# Mutating a helical minibinder against a DUF2190 family protein

The strands and loops at this site on a DUF2190 family protein mix small residues, larger hydrophobic side chains and polar groups. A binder has to cover the nonpolar surface without crowding it, and to offer new partners to any polar groups it takes away from water. The binder examined here is a helical minibinder of 75 residues. All binding outcomes rest on computed assessments of predicted structures, and none is measured.

Target sequence: MSDGVYIRQGKSSALNIAAAAVVATVPKDFALAQCRLVRVQVLVAGTAGGAAYDSASVTGNTVANQVGAWPNAVGSYLIDMPCLAGICIIPGAGQTVAVSYD

Starting binder sequence: SDEEIDRRWERMAEAFRRNPQMLVEFGKSFTKEDFRERGEELSRRMVAAARRAGLSEETIRRFEEAFRARAEALQ

Computed backbone of the complex, before any changes:
Amino acid sequence: MSDGVYIRQGKSSALNIAAAAVVATVPKDFALAQCRLVRVQVLVAGTAGGAAYDSASVTGNTVANQVGAWPNAVGSYLIDMPCLAGICIIPGAGQTVAVSYD
Amino acid sequence: SDEEIDRRWERMAEAFRRNPQMLVEFGKSFTKEDFRERGEELSRRMVAAARRAGLSEETIRRFEEAFRARAEALQ
């Protein structure tokens, strides 16, 4: 691991996500508030890639509110996208991920 | 709205420039509902955003291939 590489990380993490999950929400009372999905770490590759959505719900998500996608491959994937409603993570089939977010 | 989608996709395209494989993965991520609601317009809009962001034509071709393969798989 090189100390000379700048690696962006969020202040918060959610670990061991193997099914659709909302990892953060943005309350409606805070009109200027947002959260940010920083990085997705794929820990178990599974058989399909995953996606992330600007949403407070695991249902009803489409490309219209999508903020990220990643492959079914072990690795670290920078997303770095603001989310206005929340951060919904949907891992691919058989996939386990951890996420870094603000 | 279509304007919000375009703004979001422009931001995603900028991030994809730093990690082009993610554009290809985006092409694999479309759902049956996405295709039913918007059809091939999705591909054209993402390609336009990617070109404006400066992604290579090779990467864009890979996205288009992934999008088409996904569309066929969902039929």
């Amino acid at each position: 691991m090189s100390d000379g590489v700048y690696i962006r990380q969020g202040k918060s993490s959610a670990l061991n996500i193997a099914a659709a999950a909302v990892v953060a929400t943005v309350p409606k009372d805070f009109a200027l508030a947002q959260c940010r999905l920083v990085r997705v770490q794929v820990l178990v590759a599974g058989t399909a890639g995953g996606a992330a959505y600007d949403s407070a719900s695991v249902t009803g998500n489409t490309v219209a509110n999508q903020v990220g996608a990643w492959p079914n491959a072990v690795g670290s994937y920078l997303i770095d996208m603001p989310c206005l409603a929340g951060i919904c993570i949907i891992p691919g089939a058989g996939q386990t991920v951890a996420v870094s977010y603000d | 709205s279509d304007e919000e989608i375009d703004r979001r996709w422009e931001r995603m395209a900028e991030a994809f420039r730093r990690n082009p494989q993610m554009l290809v993965e985006f092409g694999k991520s479309f759902t049956k509902e996405d295709f039913r609601e918007r059809g091939e317009e999705l591909s054209r809009r993402m390609v336009a955003a990617a070109r404006r962001a400066g992604l290579s034509e090779e990467t864009i071709r890979r996205f288009e291939e992934a999008f088409r393969a996904r569309a066929e798989a969902l039929q």

The model cannot place the starting design on the target with confidence. Each round makes one mutation in the best design so far and is judged against that design.

## 1. R8->F

Binder R8, in helix 1, has no defined target contacts at the start and becomes phenylalanine. The variant ranks lower and is dropped. It also lacks a reliable placement, so no contact explains the cost of trading a positive charge for an aromatic ring.

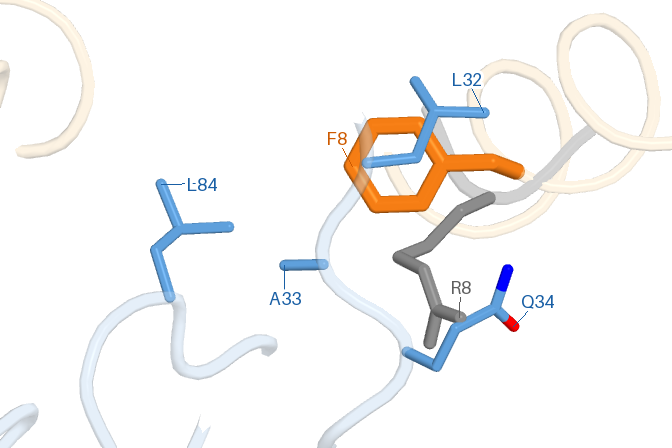
R8->F is shown near target L32, A33, Q34 and L84, with the old binder laid onto the new pose, the old side chain gray, the new one orange and target residues blue. Each close-up shows one of several predicted models, with close polar atoms joined by dashes; the text goes by what most predictions agree on, which may be fewer bonds.

## 2. L42->W

Tryptophan replaces binder L42, a helix 3 residue with no assigned partner. By the model, this design is less likely to bind, and leucine stays. The complex remains uncertain, leaving the effect of the larger side chain unexplained.

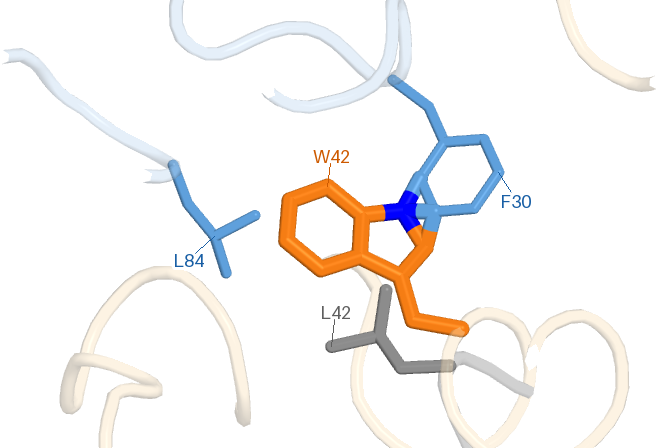
L42->W is shown near target F30 and L84, with the old binder laid onto the new pose.

## 3. S29->H

Binder S29, in helix 2 and likewise without defined contacts, becomes histidine. The variant ranks far higher and is carried forward. The model now places the binder confidently, with H29 lying against target G50 and A51 and hydrogen bonding to the G50 backbone. These small residues leave the main chain accessible, which probably suits a side chain that can both pack and hydrogen bond.

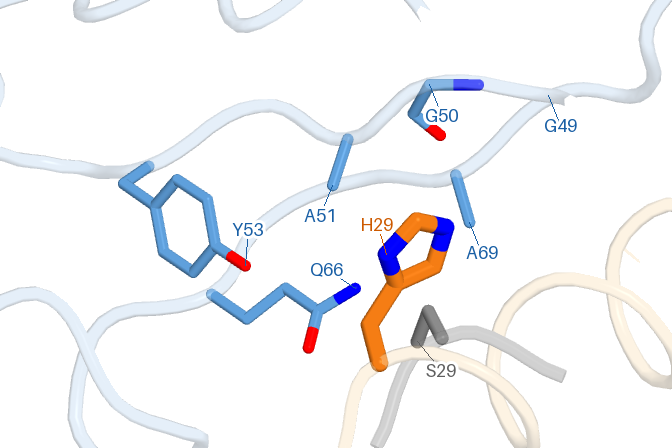
S29->H is shown with target G49, G50, A51, Y53, Q66 and A69.

## 4. D34->Y

In helix 3, binder D34 rests on target V63 and hydrogen bonds to its backbone. Changing it to tyrosine is predicted to impair binding severely, so aspartate stays. The variant has no dependable pose, plausibly because a bulky ring cannot reproduce the close backbone interaction of a short carboxylate.

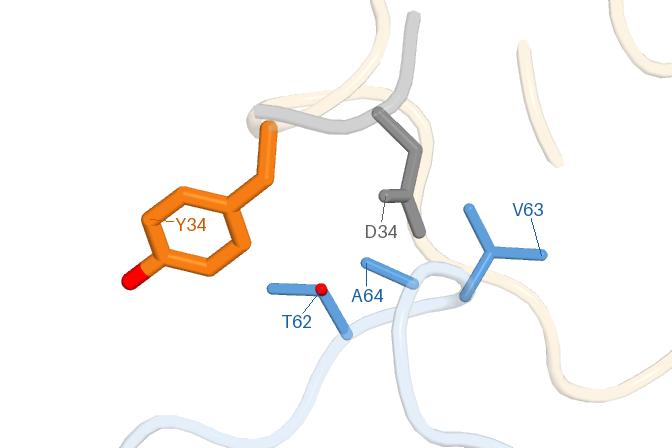
D34->Y is overlaid on the earlier pose beside target T62, V63 and A64.

## 5. L42->M

Binder L42, which now packs against target V63, becomes methionine. The result is a much poorer predicted binder and is discarded. Confidence in the placement disappears although both residues are hydrophobic, suggesting that the branched shape of leucine matters here.

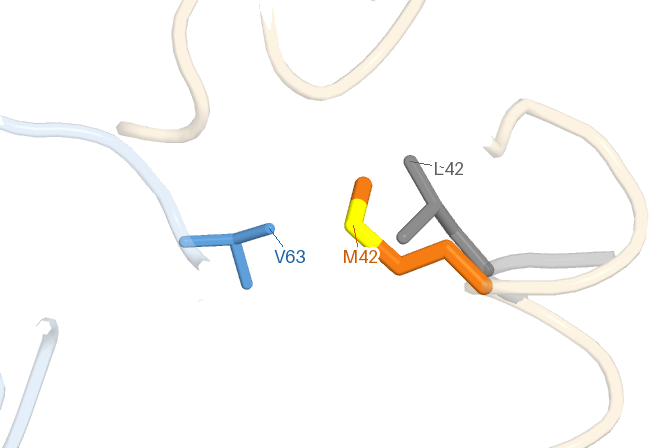
L42->M is overlaid on the earlier pose beside target V63.

## 6. E25->W

Tryptophan replaces binder E25, which lies against target W70 and P71 from helix 2. The design ranks far lower and is set aside. No reliable complex emerges. The large ring may fit poorly, even beside hydrophobic target residues, but there are no new contacts to confirm this.

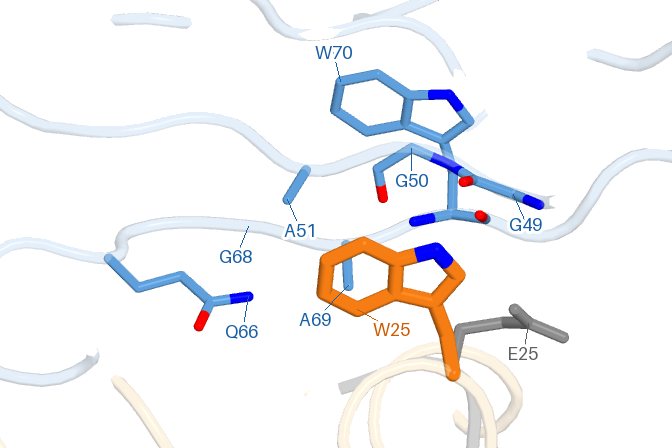
E25->W is overlaid on the earlier pose near target G49, A51, Q66, A69 and W70.

## 7. H29->T

Binder H29, which touches target G50 and A51 and hydrogen bonds to the G50 backbone, becomes threonine. This mutation is predicted to improve binding and joins the best design so far. T29 hydrogen bonds to target Q66 instead. Serine also carries a hydroxyl yet fares much worse, so the methyl branch of threonine may help orient that group or fill space around it.

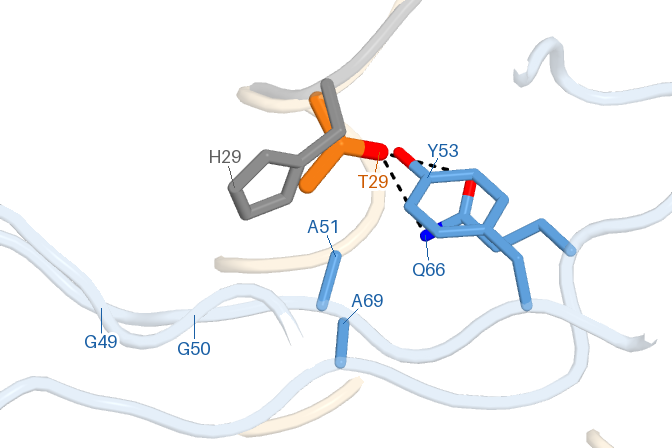
H29->T is shown with target G49, G50, A51, Y53, Q66 and A69.

## 8. E25->A

Binder E25, still against target W70 and P71, is shortened to alanine. The model finds the variant far less likely to bind, and glutamate is retained. The binder loses its defined placement, which suggests that this particular design relies on something the longer side chain supplies.

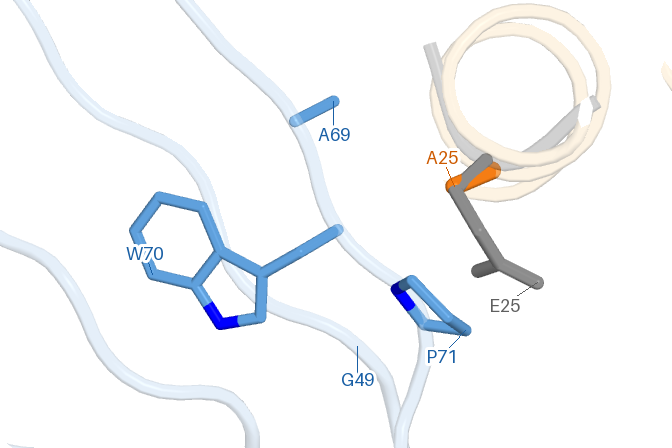
E25->A is overlaid on the earlier pose beside target G49, A69, W70 and P71.

## 9. A15->L

Leucine replaces binder A15, a helix 1 residue that only grazes target L78 and I79. The mutation is predicted to be very harmful and is not kept. L15 packs against target I79 and M81, and binder R11 gains a salt bridge to target D80, but binder Q21 leaves target P71. The extra bulk may shift the binder enough to outweigh the local gains.

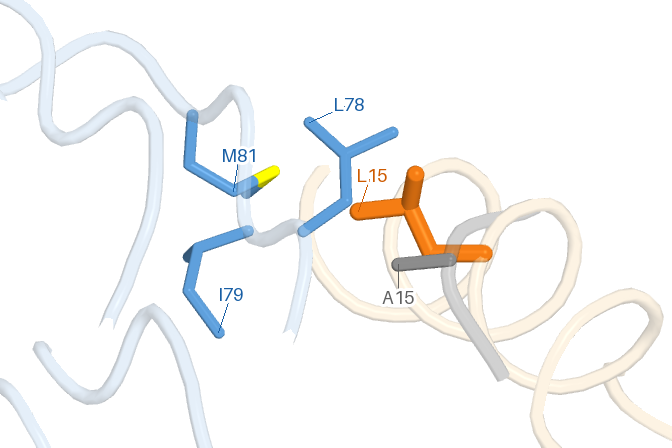
A15->L is shown with target L78, I79 and M81.

## 10. A15->W

The same binder alanine, at the edge of target L78 and I79, becomes tryptophan. This variant ranks far lower, so A15 remains. W15 meets target D80 and binder E25 gains target A69, while binder R8 loses target M81 and binder M22 loses target Y77. Both larger residues disturb contacts elsewhere, implying limited room at position 15.

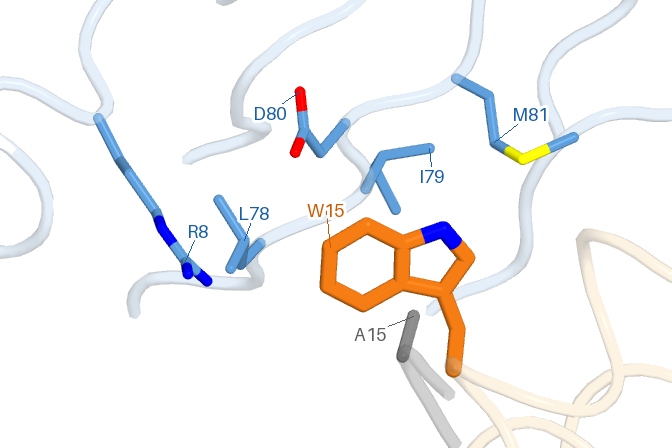
A15->W is shown with target R8, L78, I79, D80 and M81.

## 11. W9->Y

Binder W9, in helix 1, packs against target V63 and is changed to tyrosine. The variant is a better predicted binder and becomes the best design so far. Y9 hydrogen bonds to the backbone of target V63. Binder M12 and T29 gain packing against target Q66, and binder M22 against target A69, although binder R8 loses target M81. The smaller ring and its hydroxyl probably let the helices settle more closely while satisfying a polar group on the loop.

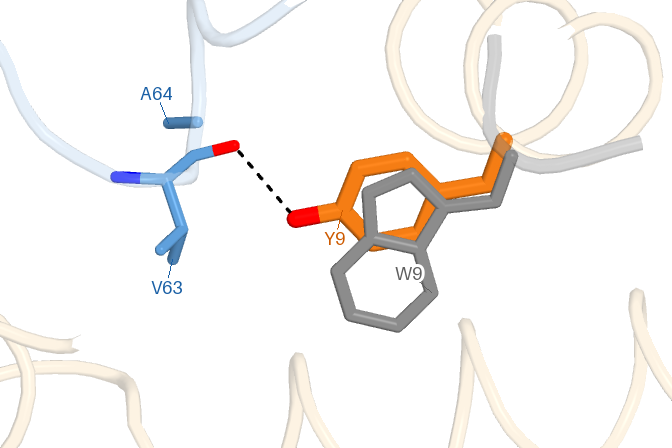
W9->Y is shown with target V63 and A64.

## 12. G27->A

Alanine replaces binder G27, which sits in helix 2 with no consistent target contact. Predicted binding is strongly impaired, and glycine stays. The model no longer settles on a pose. Interface contacts do not explain this, though the added methyl might disturb packing within the binder.

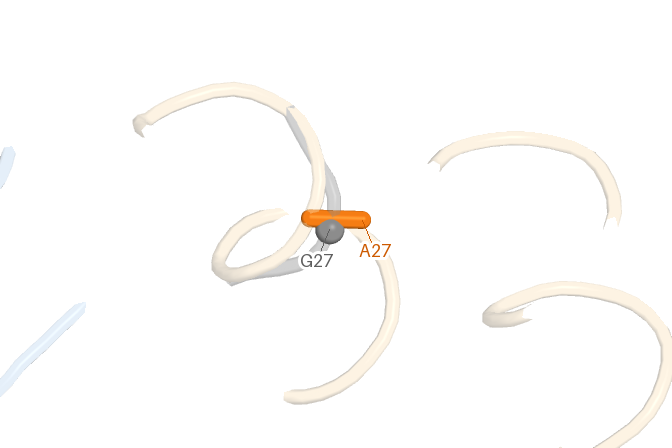
G27->A is overlaid on the earlier pose, with no target residue close enough to draw.

## 13. E4->L

Binder E4, early in helix 1, has no regular partner on the target and becomes leucine. The design ranks far lower and is dropped. Its placement is uncertain, and the contacts offer no reason for so large an effect.

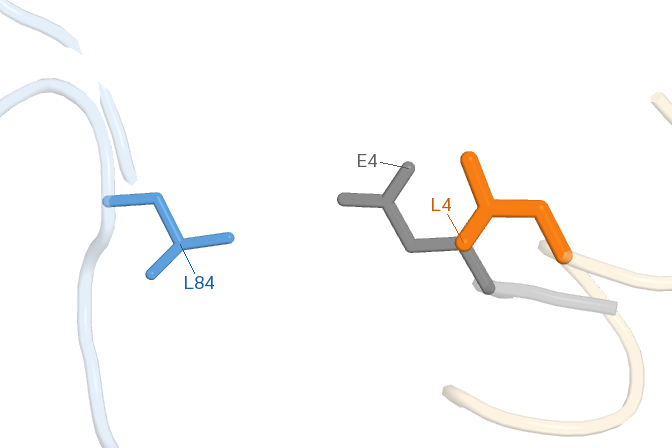
E4->L is shown with target L84.

## 14. Q21->E

Binder Q21, in helix 2, lies against target P71 and becomes glutamate. The mutation is predicted to be harmless but brings no clear gain, so Q21 stays. E21 makes no persistent target contact, while binder R8 regains target M81. The contact from position 21 therefore seems dispensable, or its loss is offset.

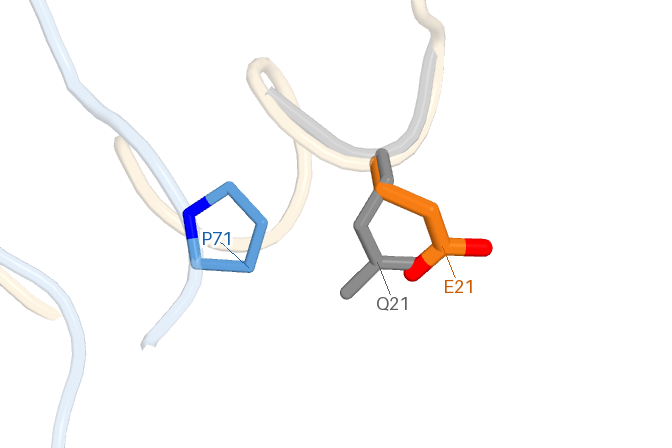
Q21->E is shown with target P71.

## 15. F26->Y

Tyrosine replaces binder F26, whose ring packs from helix 2 against target V63 and Q66. By the model, the variant is much less likely to bind, and it is discarded. One added hydroxyl is enough to leave the pose undefined, perhaps because it is crowded or buried without a partner.

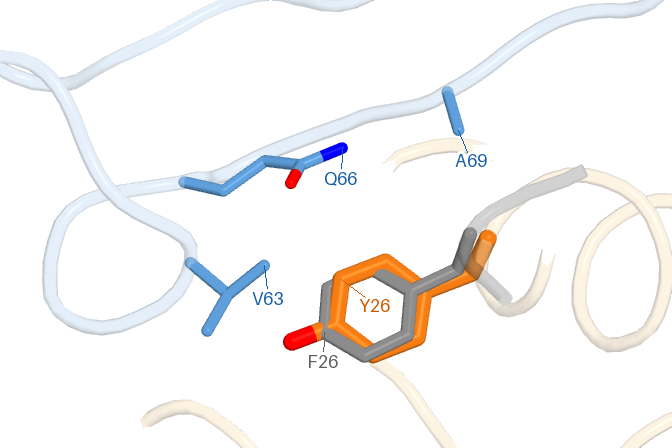
F26->Y is shown with target V63, Q66 and A69.

## 16. F26->S

Binder F26, with the same contacts to target V63 and Q66, now becomes serine. This is predicted to be highly harmful, and phenylalanine is retained. Again there is no reliable complex. Serine removes the ring and tyrosine adds a polar tip to it, so the position appears to need a well-fitted nonpolar group.

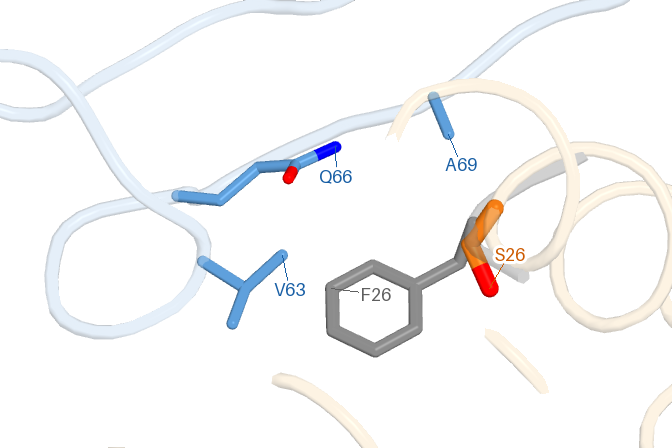
F26->S is overlaid on the earlier pose beside target V63, Q66 and A69.

## 17. E25->A

Binder E25, which touches target W70 and P71, is changed to alanine in the design that now carries Y9. The variant ranks about the same and is not adopted. A25 contacts target A69, W70 and P71. Binder R8 gains target M81 but loses its salt bridge to target D54. Packing on target A69 passes from binder M22 to F26, and binder T29 moves its packing from target Q66 to A51.

The same mutation is very harmful in the round 8 prediction, and the two parent designs differ only at position 9. Y9 may secure the interface enough for it to rearrange around the alanine.

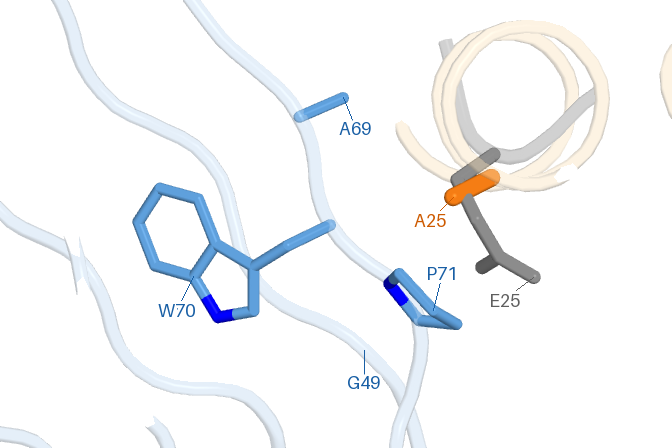
E25->A is shown with target G49, A69, W70 and P71.

## 18. D34->Q

Glutamine replaces binder D34, which touches target T62 and V63 and hydrogen bonds to the V63 backbone. The result is a far poorer predicted binder and is not kept. It cannot be placed with confidence. Glutamine and tyrosine can both hydrogen bond, so the short reach or negative charge of aspartate is probably what counts.

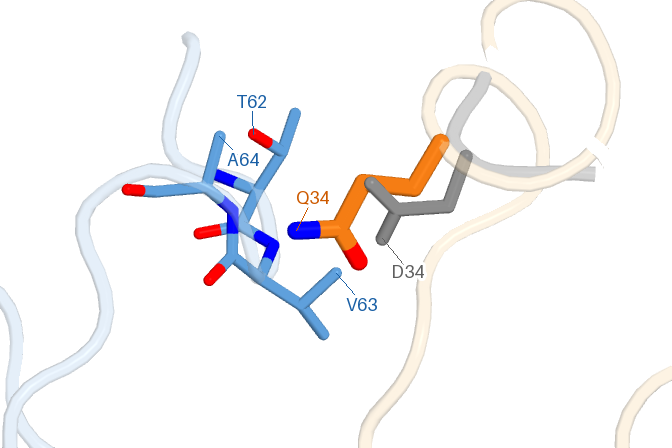
D34->Q is overlaid on the earlier pose beside target T62, V63 and A64.

## 19. R11->Y

Binder R11, in helix 1, lies along target M81 and P82 and becomes tyrosine. The design ranks much lower, so arginine stays. Y11 touches only target M81, and packing is also lost between binder M12 and target Q66, binder D34 and target T62, and binder L42 and target V63. A rigid ring in place of a flexible chain may tilt the binder away from that loop.

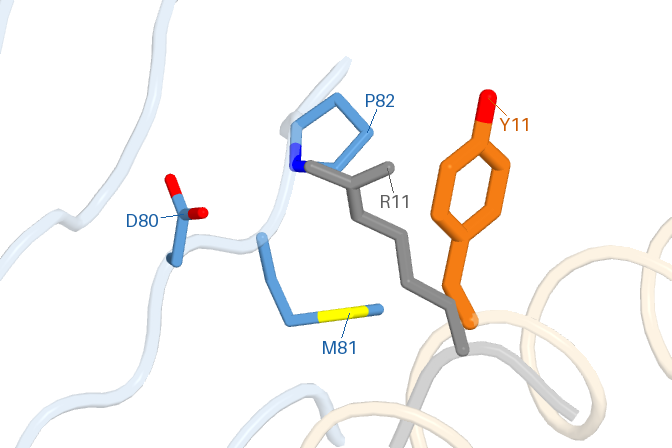
R11->Y is shown with target D80, M81 and P82.

## The final design and what the target favors

The best design overall comes from round 11 and carries W9->Y and S29->T, the latter reached by way of histidine. It ranks far higher than the start and has a confidently predicted interface.

Final binder sequence: SDEEIDRRYERMAEAFRRNPQMLVEFGKTFTKEDFRERGEELSRRMVAAARRAGLSEETIRRFEEAFRARAEALQ

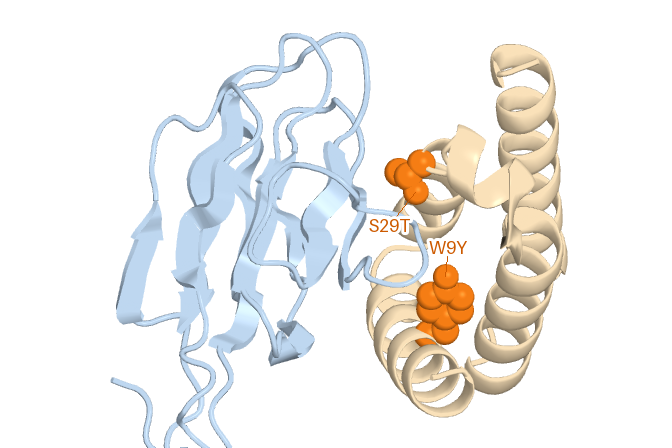
The final complex is shown with the target pale blue, the binder pale orange and the changed side chains, Y9 and T29, as orange spheres.

The predictions favor a binder that surrounds the target loop from T62 to Q66 with both packing and hydrogen bonds. Binder F26, F30 and L42 cover target V63, binder Y9 and D34 bond to its backbone, and binder T29 bonds to target Q66. Among the residues tried, the model prefers tyrosine at 9, phenylalanine at 26, threonine at 29, aspartate at 34 and leucine at 42.

Around this core, binder R8 forms a salt bridge with target D54, binder M12 touches target Q66, V67 and M81, and binder M22 meets target A69 and Y77. The predictions favor a flexible arginine at binder position 11, over target M81 and P82, and a small residue at 15. Position 21 tolerates glutamate, while 25 tolerates alanine only in the design with Y9.

The changes to avoid, by the model, are added bulk at binder position 15, aromatic replacements at 11, 25, 34 or 42, and even the conservative-looking F26->Y, D34->Q and L42->M. Binder E4 and G27 are also best retained, although neither consistently touches the target.